# A minibinder against the helical face of a DUF2007 protein

A phenylalanine stood out on the target helix at the centre of this site, the lone aromatic ring among that helix's aliphatic and polar side chains. A strand ran alongside, and an acidic tail followed. The target was a DUF2007 domain-containing protein from Solitalea.

Target sequence: METNWIKIYTTHEWYKAELVSHLLEQENLEVVCLNKKDSSYLSFGAIELYVHQKDFTKAIEVIVLNEENPD

Starting binder, 92 residues: SALAKRLREGVQQAFDLQMENGLSAMEAAEVVIVVLRLLQRRVKAGETSGLFDFAYNNARATMLKQSPRAQELANDEDFMRELASYLAGAFQ

In silico complex, binder last:
């Protein structure tokens, strides 16, 4: 995921990951979600969202302008 | 909107500046993300002064934890001033 995909959001809460993914998709951005949480016990892994490098600036704009409570 | 345009321009300038100076896309993105989210919190809290110094210090702190090239640039005052100006300018 290094040169073509960039991590632009990390959260411990599925709800926030779903919301941000939805916001990005509304802007026609392709989003990949990588789940590093142990879902069996709600352990302290992270949920990570990635976009293509070319979409980085737009993704950051969307997240910054629309997220009420940043992590 | 004018706010969205300034944000997009500042993000792009900060990202491109780092890439042009030999940082990886991952490193450049991390600095932008960390600093802009901290700036966002500060501005939402009503603290709209000192954004340049705030951006400068937080960008430097982030870069000092990255690759040797990023650490070298974190000690380059001209580079850091330009980077901080783009990041802080996104909120001004």
């Amino acid at each position: 995921m290094e040169t073509n995909w960039i991590k632009i959001y990390t959260t411990h809460e599925w709800y926030k990951a779903e919301l941000v993914s939805h916001l990005l998709e509304q802007e026609n951005l392709e989003v990949v979600c990588l789940n590093k949480k142990d879902s069996s016990y709600l352990s302290f892994g992270a949920i990570e969202l990635y976009v293509h490098q070319k979409d980085f600036t737009k993704a950051i704009e969307v997240i910054v302008l629309n997220e009420e409570n940043p992590d | 909107s004018a706010l969205a345009k300034r944000l997009r321009e500042g993000v792009q300038q900060a990202f491109d500046l780092q890439m042009e100076n030999g940082l990886s896309a991952m490193e450049a993105a991390e600095v932008v993300i960390v600093v802009l989210r901290l700036l966002q919190r500060r501005v939402k809290a009503g603290e709209t002064s000192g954004l340049f110094d705030f951006a400068y210090n937080n960008a430097r702190a982030t870069m000092l934890k990255q690759s040797p090239r990023a650490q070298e640039l974190a000690n380059d005052e001209d580079f850091m001033r330009e980077l901080a100006s783009y990041l802080a300018g996104a909120f001004q």

All structures and shifts in binding described here were computed, not measured.

Binder helix 1 lay along the target helix from Q53 to L65, while binder helix 2 crossed target F56, I60 and V64 and reached the tail. Each round introduced mutations into the incumbent, the best binder up to that point.

## Along the target helix

Round 1 made I33→Y/R37→L/Q40→K in helix 2, and the variant was predicted to bind far worse. Binder I33 had nestled among target I8, F56 and I60, R37 had formed a salt bridge with target E67, and Q40 had hydrogen-bonded to the backbone of target V64. No reliable pose emerged, so crowding by tyrosine and loss of the charge pair remained only plausible causes.

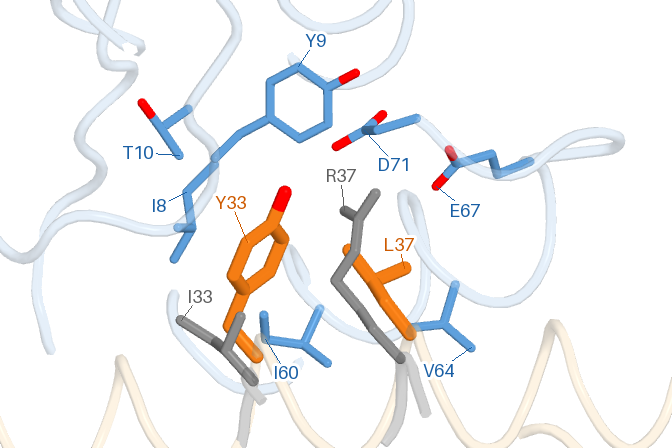
I33→Y and R37→L near target I8, Y9, I60 and E67, with old side chains in gray, new ones in orange and target residues in blue. In every panel, a dashed line is a polar contact in that particular model; a bond that most other predictions lack is treated as absent in the text.

Round 2, Q12→L/A25→L, also gave much weaker predicted binding. On helix 1, Q12 had hydrogen-bonded to target T57, and on helix 2, A25 had rested against target Q53. Leucine could not supply that bond and needed more room than alanine, but the complex was too uncertain to show which mattered.

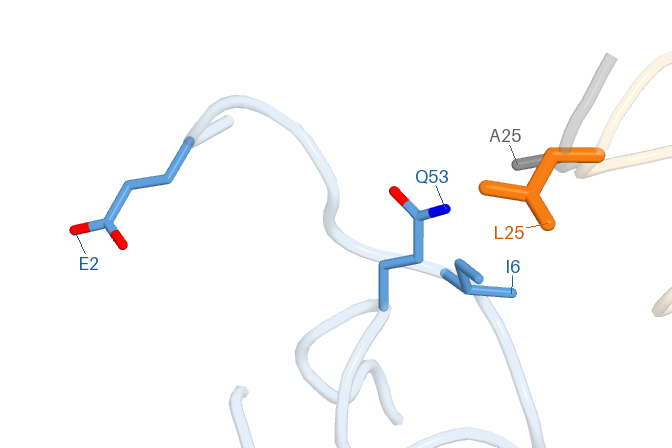
A25→L with target E2, I6 and Q53.

In round 3, A25→M alone was predicted to bind worse. Methionine kept the contact with target Q53 and reached on to N4 and I6, yet farther along helix 2, binder R41 and K44 lost their hydrogen bonds to the backbone of the target's tail. Bulk at one end may have shifted the whole helix.

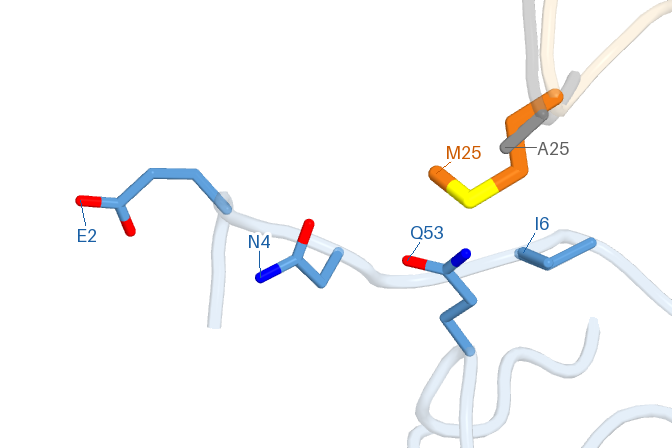
A25→M among target E2, N4, I6 and Q53.

Round 4 combined L7→Y/Q40→H, and predicted binding fell. The tyrosine on helix 1 met target E61, V64 and L65 just as leucine had, and histidine preserved the hydrogen bond to the backbone of target V64. Binder L3 slipped off target L65, but so small a difference did not really explain the result.

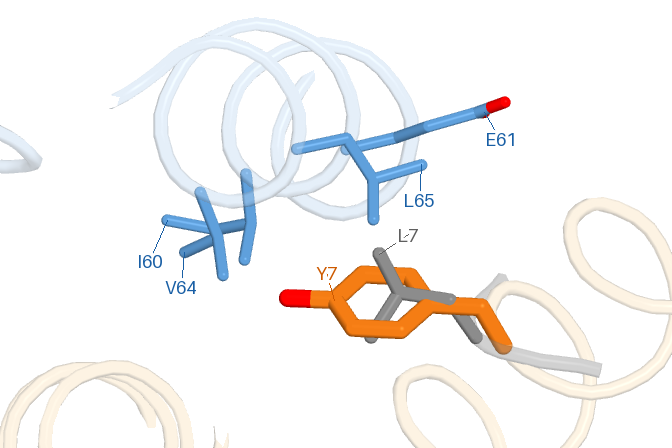
L7→Y beside target I60, E61, V64 and L65.

The round 5 variant, R8→L/V11→I/Q12→R in helix 1, was predicted to bind far worse. Binder R8 had paired with target E61, V11 had sat against target F56, T57 and I60, and Q12 had bonded to target T57. The variant could not be placed with confidence. Removing a salt bridge while enlarging a central side chain may have been too much together.

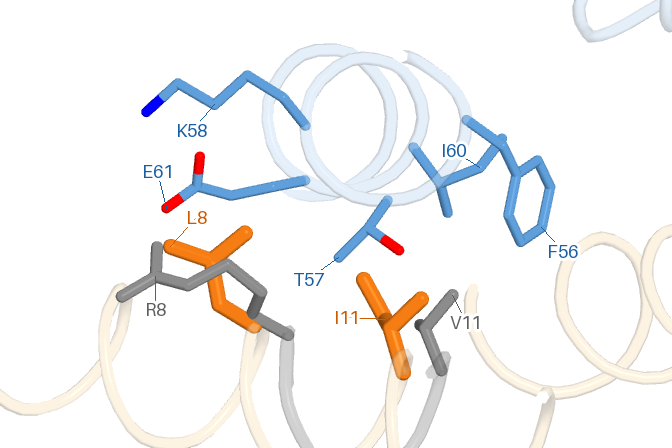
V11→I and R8→L facing target F56, T57, I60 and E61.

## The rim and the acidic tail

Round 6 tried L3→D, which left predicted binding about the same and was not kept. Near the start of helix 1, leucine had leaned on target L65, whereas aspartate found no lasting partner. This peripheral hydrophobic contact apparently contributed little.

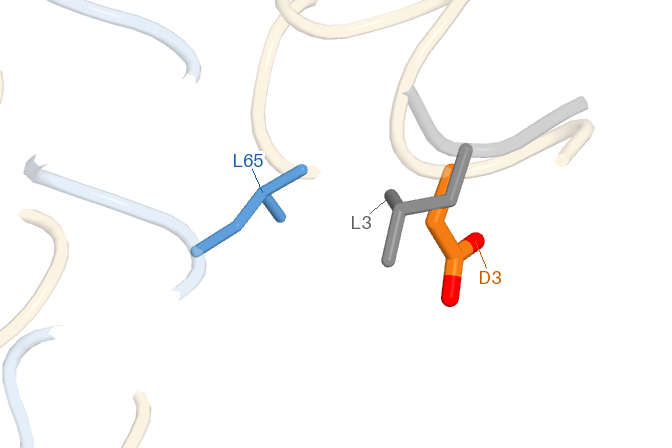
L3→D with target L65.

With A29→P/R37→K/R41→K in round 7, the design was predicted to bind worse. Proline retained target F56 and added I6, though it can strain a helix. The shorter K37 lost arginine's salt bridge to target E67, K41 merely brushed target D71 instead of bonding to its backbone, and binder K44 also let go of the tail. A looser hold there was a likely contributor.

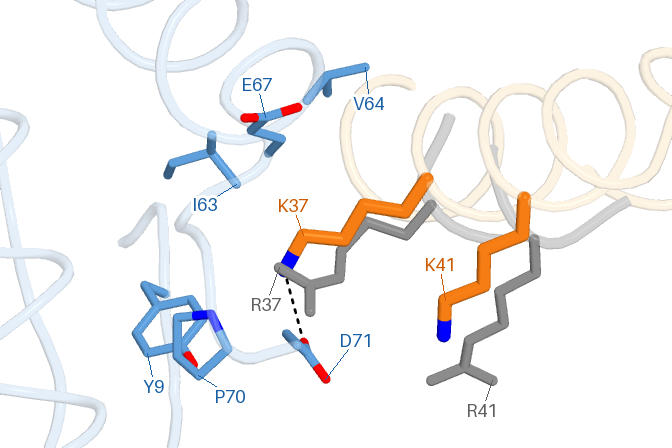
R37→K and R41→K near target Y9, E67, P70 and D71.

## The hydrophobic centre and the neighbouring strand

Round 8 made V11→A in helix 1, and the design was predicted to bind better. Valine had pressed against target F56, T57 and I60, which alanine only grazed. Elsewhere, binder A4 gained contact with target E61, and binder M26 with target I6 and K7, although binder Q12, Q40 and R41 lost hydrogen bonds. The smaller side chain perhaps let both helices settle more comfortably against the target. This variant replaced the starting design as the incumbent.

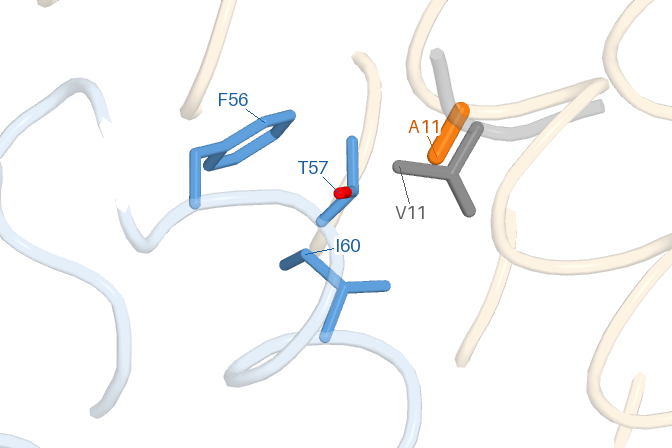
V11→A opposite target F56, T57 and I60.

Round 9, F15→L/M26→Q, made no appreciable difference to predicted binding. On helix 1, leucine kept target F56 but gave up Q53. On helix 2, glutamine traded methionine's packing against target I6 and K7 for a hydrogen bond to the K7 backbone. Binder R37 and Q40 gained packing around target E67, while R8 and A29 lost some of theirs. Gains and losses seemed to cancel, and the incumbent stayed.

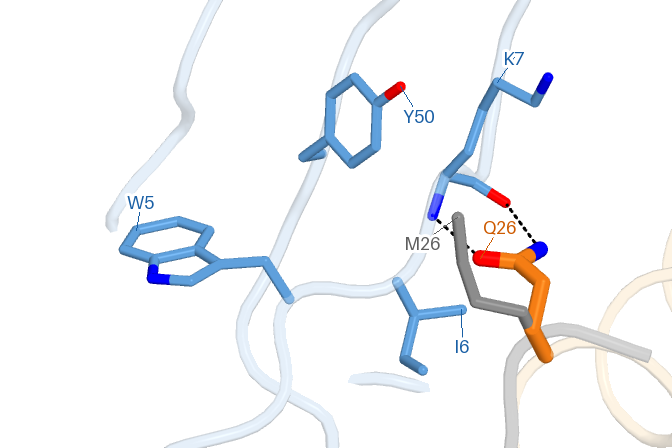
M26→Q alongside target W5, I6, K7 and Y50.

In round 10, R8→N/I33→R/F91→A was predicted to bind far worse. Binder R8 had supplied the salt bridge to target E61, I33 had covered target I60, and F91, on helix 5, had skimmed target V64. There was no trustworthy pose to inspect. Both the missing charge pair and a new charge on a hydrophobic patch were reasonable suspects.

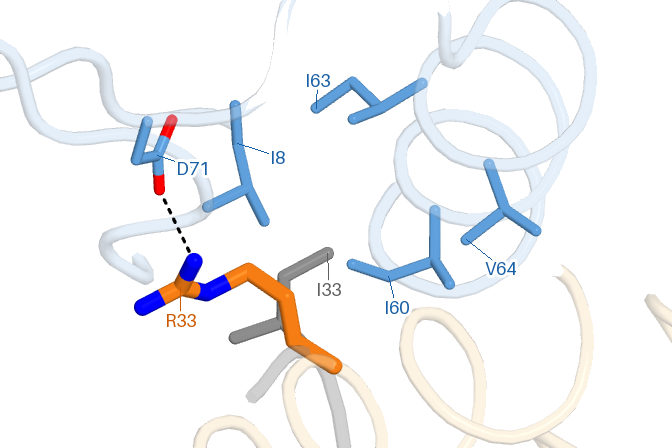
I33→R near target I8, I60, I63 and V64.

Round 11 put A4→E/R8→K into helix 1 and weakened predicted binding. The glutamate touched target L65 but also set a negative charge beside target E61, where alanine had been neutral. Lysine still reached E61, without arginine's salt bridge or its contact with target T57. Either mutation could have spoiled the electrostatic match to this acidic spot.

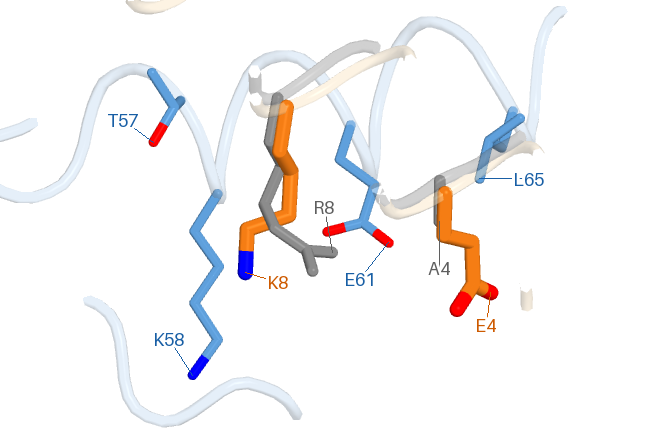
R8→K and A4→E with target T57, K58, E61 and L65.

Round 12 brought M19→Q/I33→W, a variant predicted to bind worse. Position 19 on helix 1 made only glancing contact with target Q53 before and after. Tryptophan extended beyond isoleucine's partner, target I60, to I8, Y9 and T10, and hydrogen-bonded to the backbone of target K7. The broader contact did not account for the decline, though fitting so large a ring may have carried a cost.

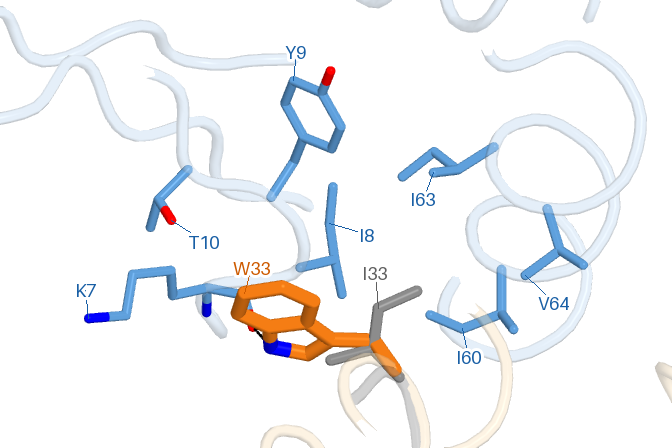
I33→W among target K7, I8, Y9, T10 and I60.

For round 13 the mutations were F15→L/M26→Q/V32→I, and the variant was predicted to bind better. Leucine scarcely reached target F56, which phenylalanine had covered, and glutamine again bonded to the backbone of target K7. Isoleucine on helix 2 lay against target F56 as valine had, while binder R37 and Q40 again drew closer to target E67.

Since the first two mutations had been neutral in round 9, V32→I made the difference, at least in their company. Its extra carbon probably filled the space beside the aromatic ring more snugly. All three passed into the new incumbent.

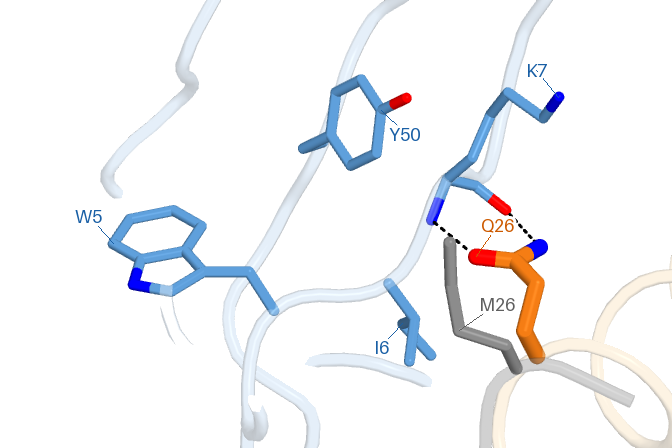
M26→Q with target W5, I6, K7 and Y50.

## The periphery of the site

Round 14 introduced N58→E on helix 3, with predicted binding essentially unchanged. Neither asparagine nor glutamate held any steady contact with the target, so the added charge was presumably too remote to matter. The incumbent kept its asparagine.

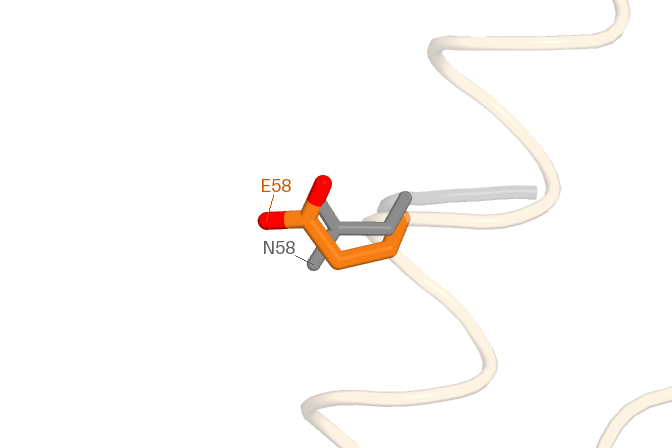
N58→E, with no target residue near enough to be drawn.

Round 15 paired E30→D/F91→Y, and predicted binding improved. On helix 2, aspartate came just within reach of target K7, whereas glutamate had had no regular partner. Tyrosine skimmed target V64 much as phenylalanine had, and binder R8 gained contact with target K58. A weak attraction between aspartate and lysine was conceivable, but these faint contacts explained little, and neither mutation could be credited alone. Both were carried forward.

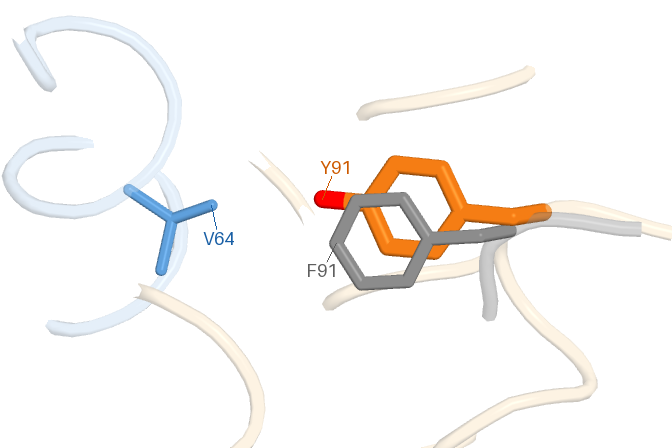
F91→Y beside target V64.

## Where helix 2 crossed the target helix

In round 16, Q12→T/L36→I/Q40→I was predicted to bind far worse. Threonine largely withdrew from target T57. Binder I36 packed against target V64, which leucine had only brushed, while I40 kept V64 but lost glutamine's reach to target E67. Binder L3, R8 and R41 shed contacts too. All three new side chains were β-branched, a shape that helices accommodate less readily, which may have compounded the loss of polar reach.

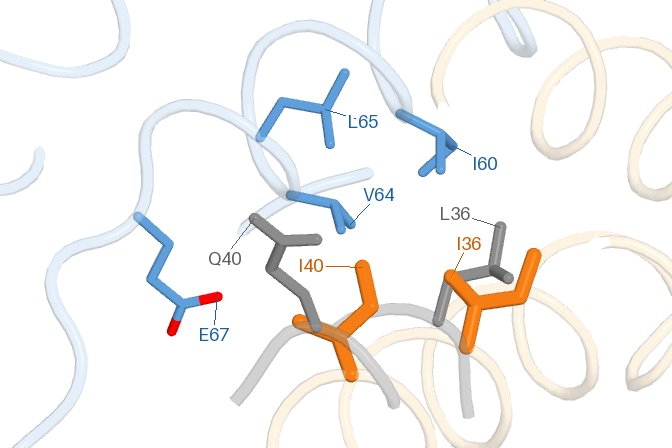
Q40→I and L36→I facing target I60, V64, L65 and E67.

Round 17, I32→V/R37→K, lowered predicted binding. Valine still touched target F56, but lysine hovered at the edge of target I63 and E67 without arginine's firm packing or salt bridge. Binder L7 also lost target V64. The result fitted both the advantage of isoleucine in round 13 and the lost salt bridge in round 7, without separating the two.

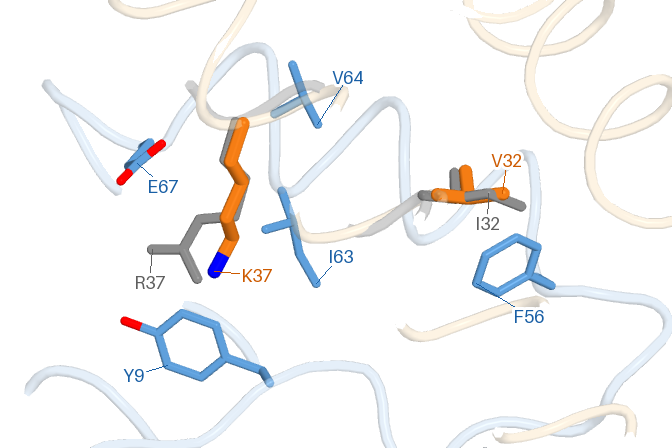
R37→K and I32→V near target Y9, F56, I63 and E67.

Round 18 made A29→L/Q40→F, and the design was predicted to bind much worse. Leucine added target I6 to alanine's contact with F56, and phenylalanine stayed on target V64 while exchanging E67 for L65. Over on helix 1, R8 lost packing against target K58 and E61, and A11 left target T57, as Q12 and L15 gained F56. The added bulk on helix 2 may have tilted the binder out of its seat.

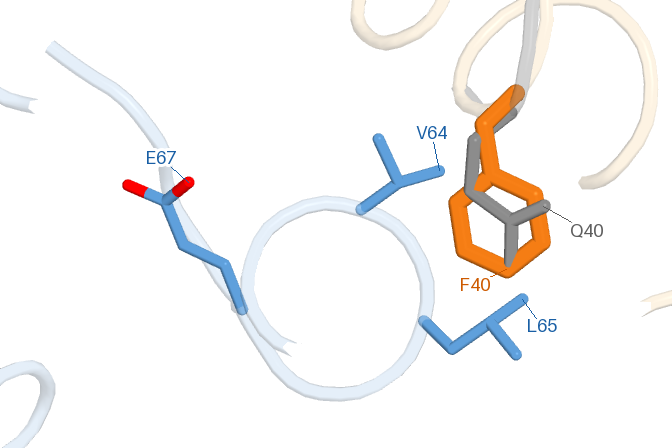
Q40→F with target V64, L65 and E67.

## The interface as a whole

The best design overall was the incumbent from round 15, carrying V11→A/F15→L/M26→Q/E30→D/V32→I/F91→Y. It was predicted to bind far better than the start, with a confidently modelled interface.

Final binder: SALAKRLREGAQQALDLQMENGLSAQEAADVIIVVLRLLQRRVKAGETSGLFDFAYNNARATMLKQSPRAQELANDEDFMRELASYLAGAYQ

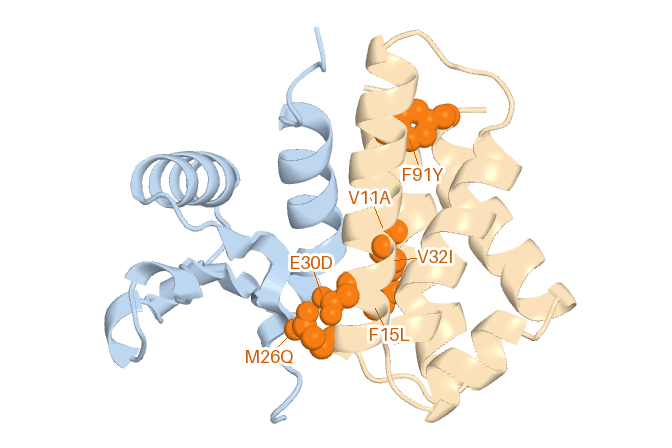
The whole final complex, with the target in pale blue, the binder in pale orange and side chains that differ from the start as orange spheres.

The predictions favored a closely sized hydrophobic centre over target F56, T57 and I60: alanine at binder positions 11 and 29, and isoleucine at 32 and 33. On either side they favored arginines, binder R8 paired with target E61 and R37 with target E67. Binder L7 covered target V64 and L65, while glutamines at 26 and 40 reached the target's K7 backbone and the V64–E67 stretch, respectively. Aspartate at binder position 30 and tyrosine at 91 were favored as a pair, and positions 3 and 58 tolerated an acid.

The clearest things to avoid, by prediction, were valine at binder position 11 and methionine at 25, where alanine did better. From combined mutations, and so less certainly, the predictions also went against larger residues at 29, aromatic or charged ones at 33, an acid at 4, replacing Q12 or Q40, and exchanging R8 or R37 even for lysine. They favored side chains that fitted the available space over those that simply touched more of the target.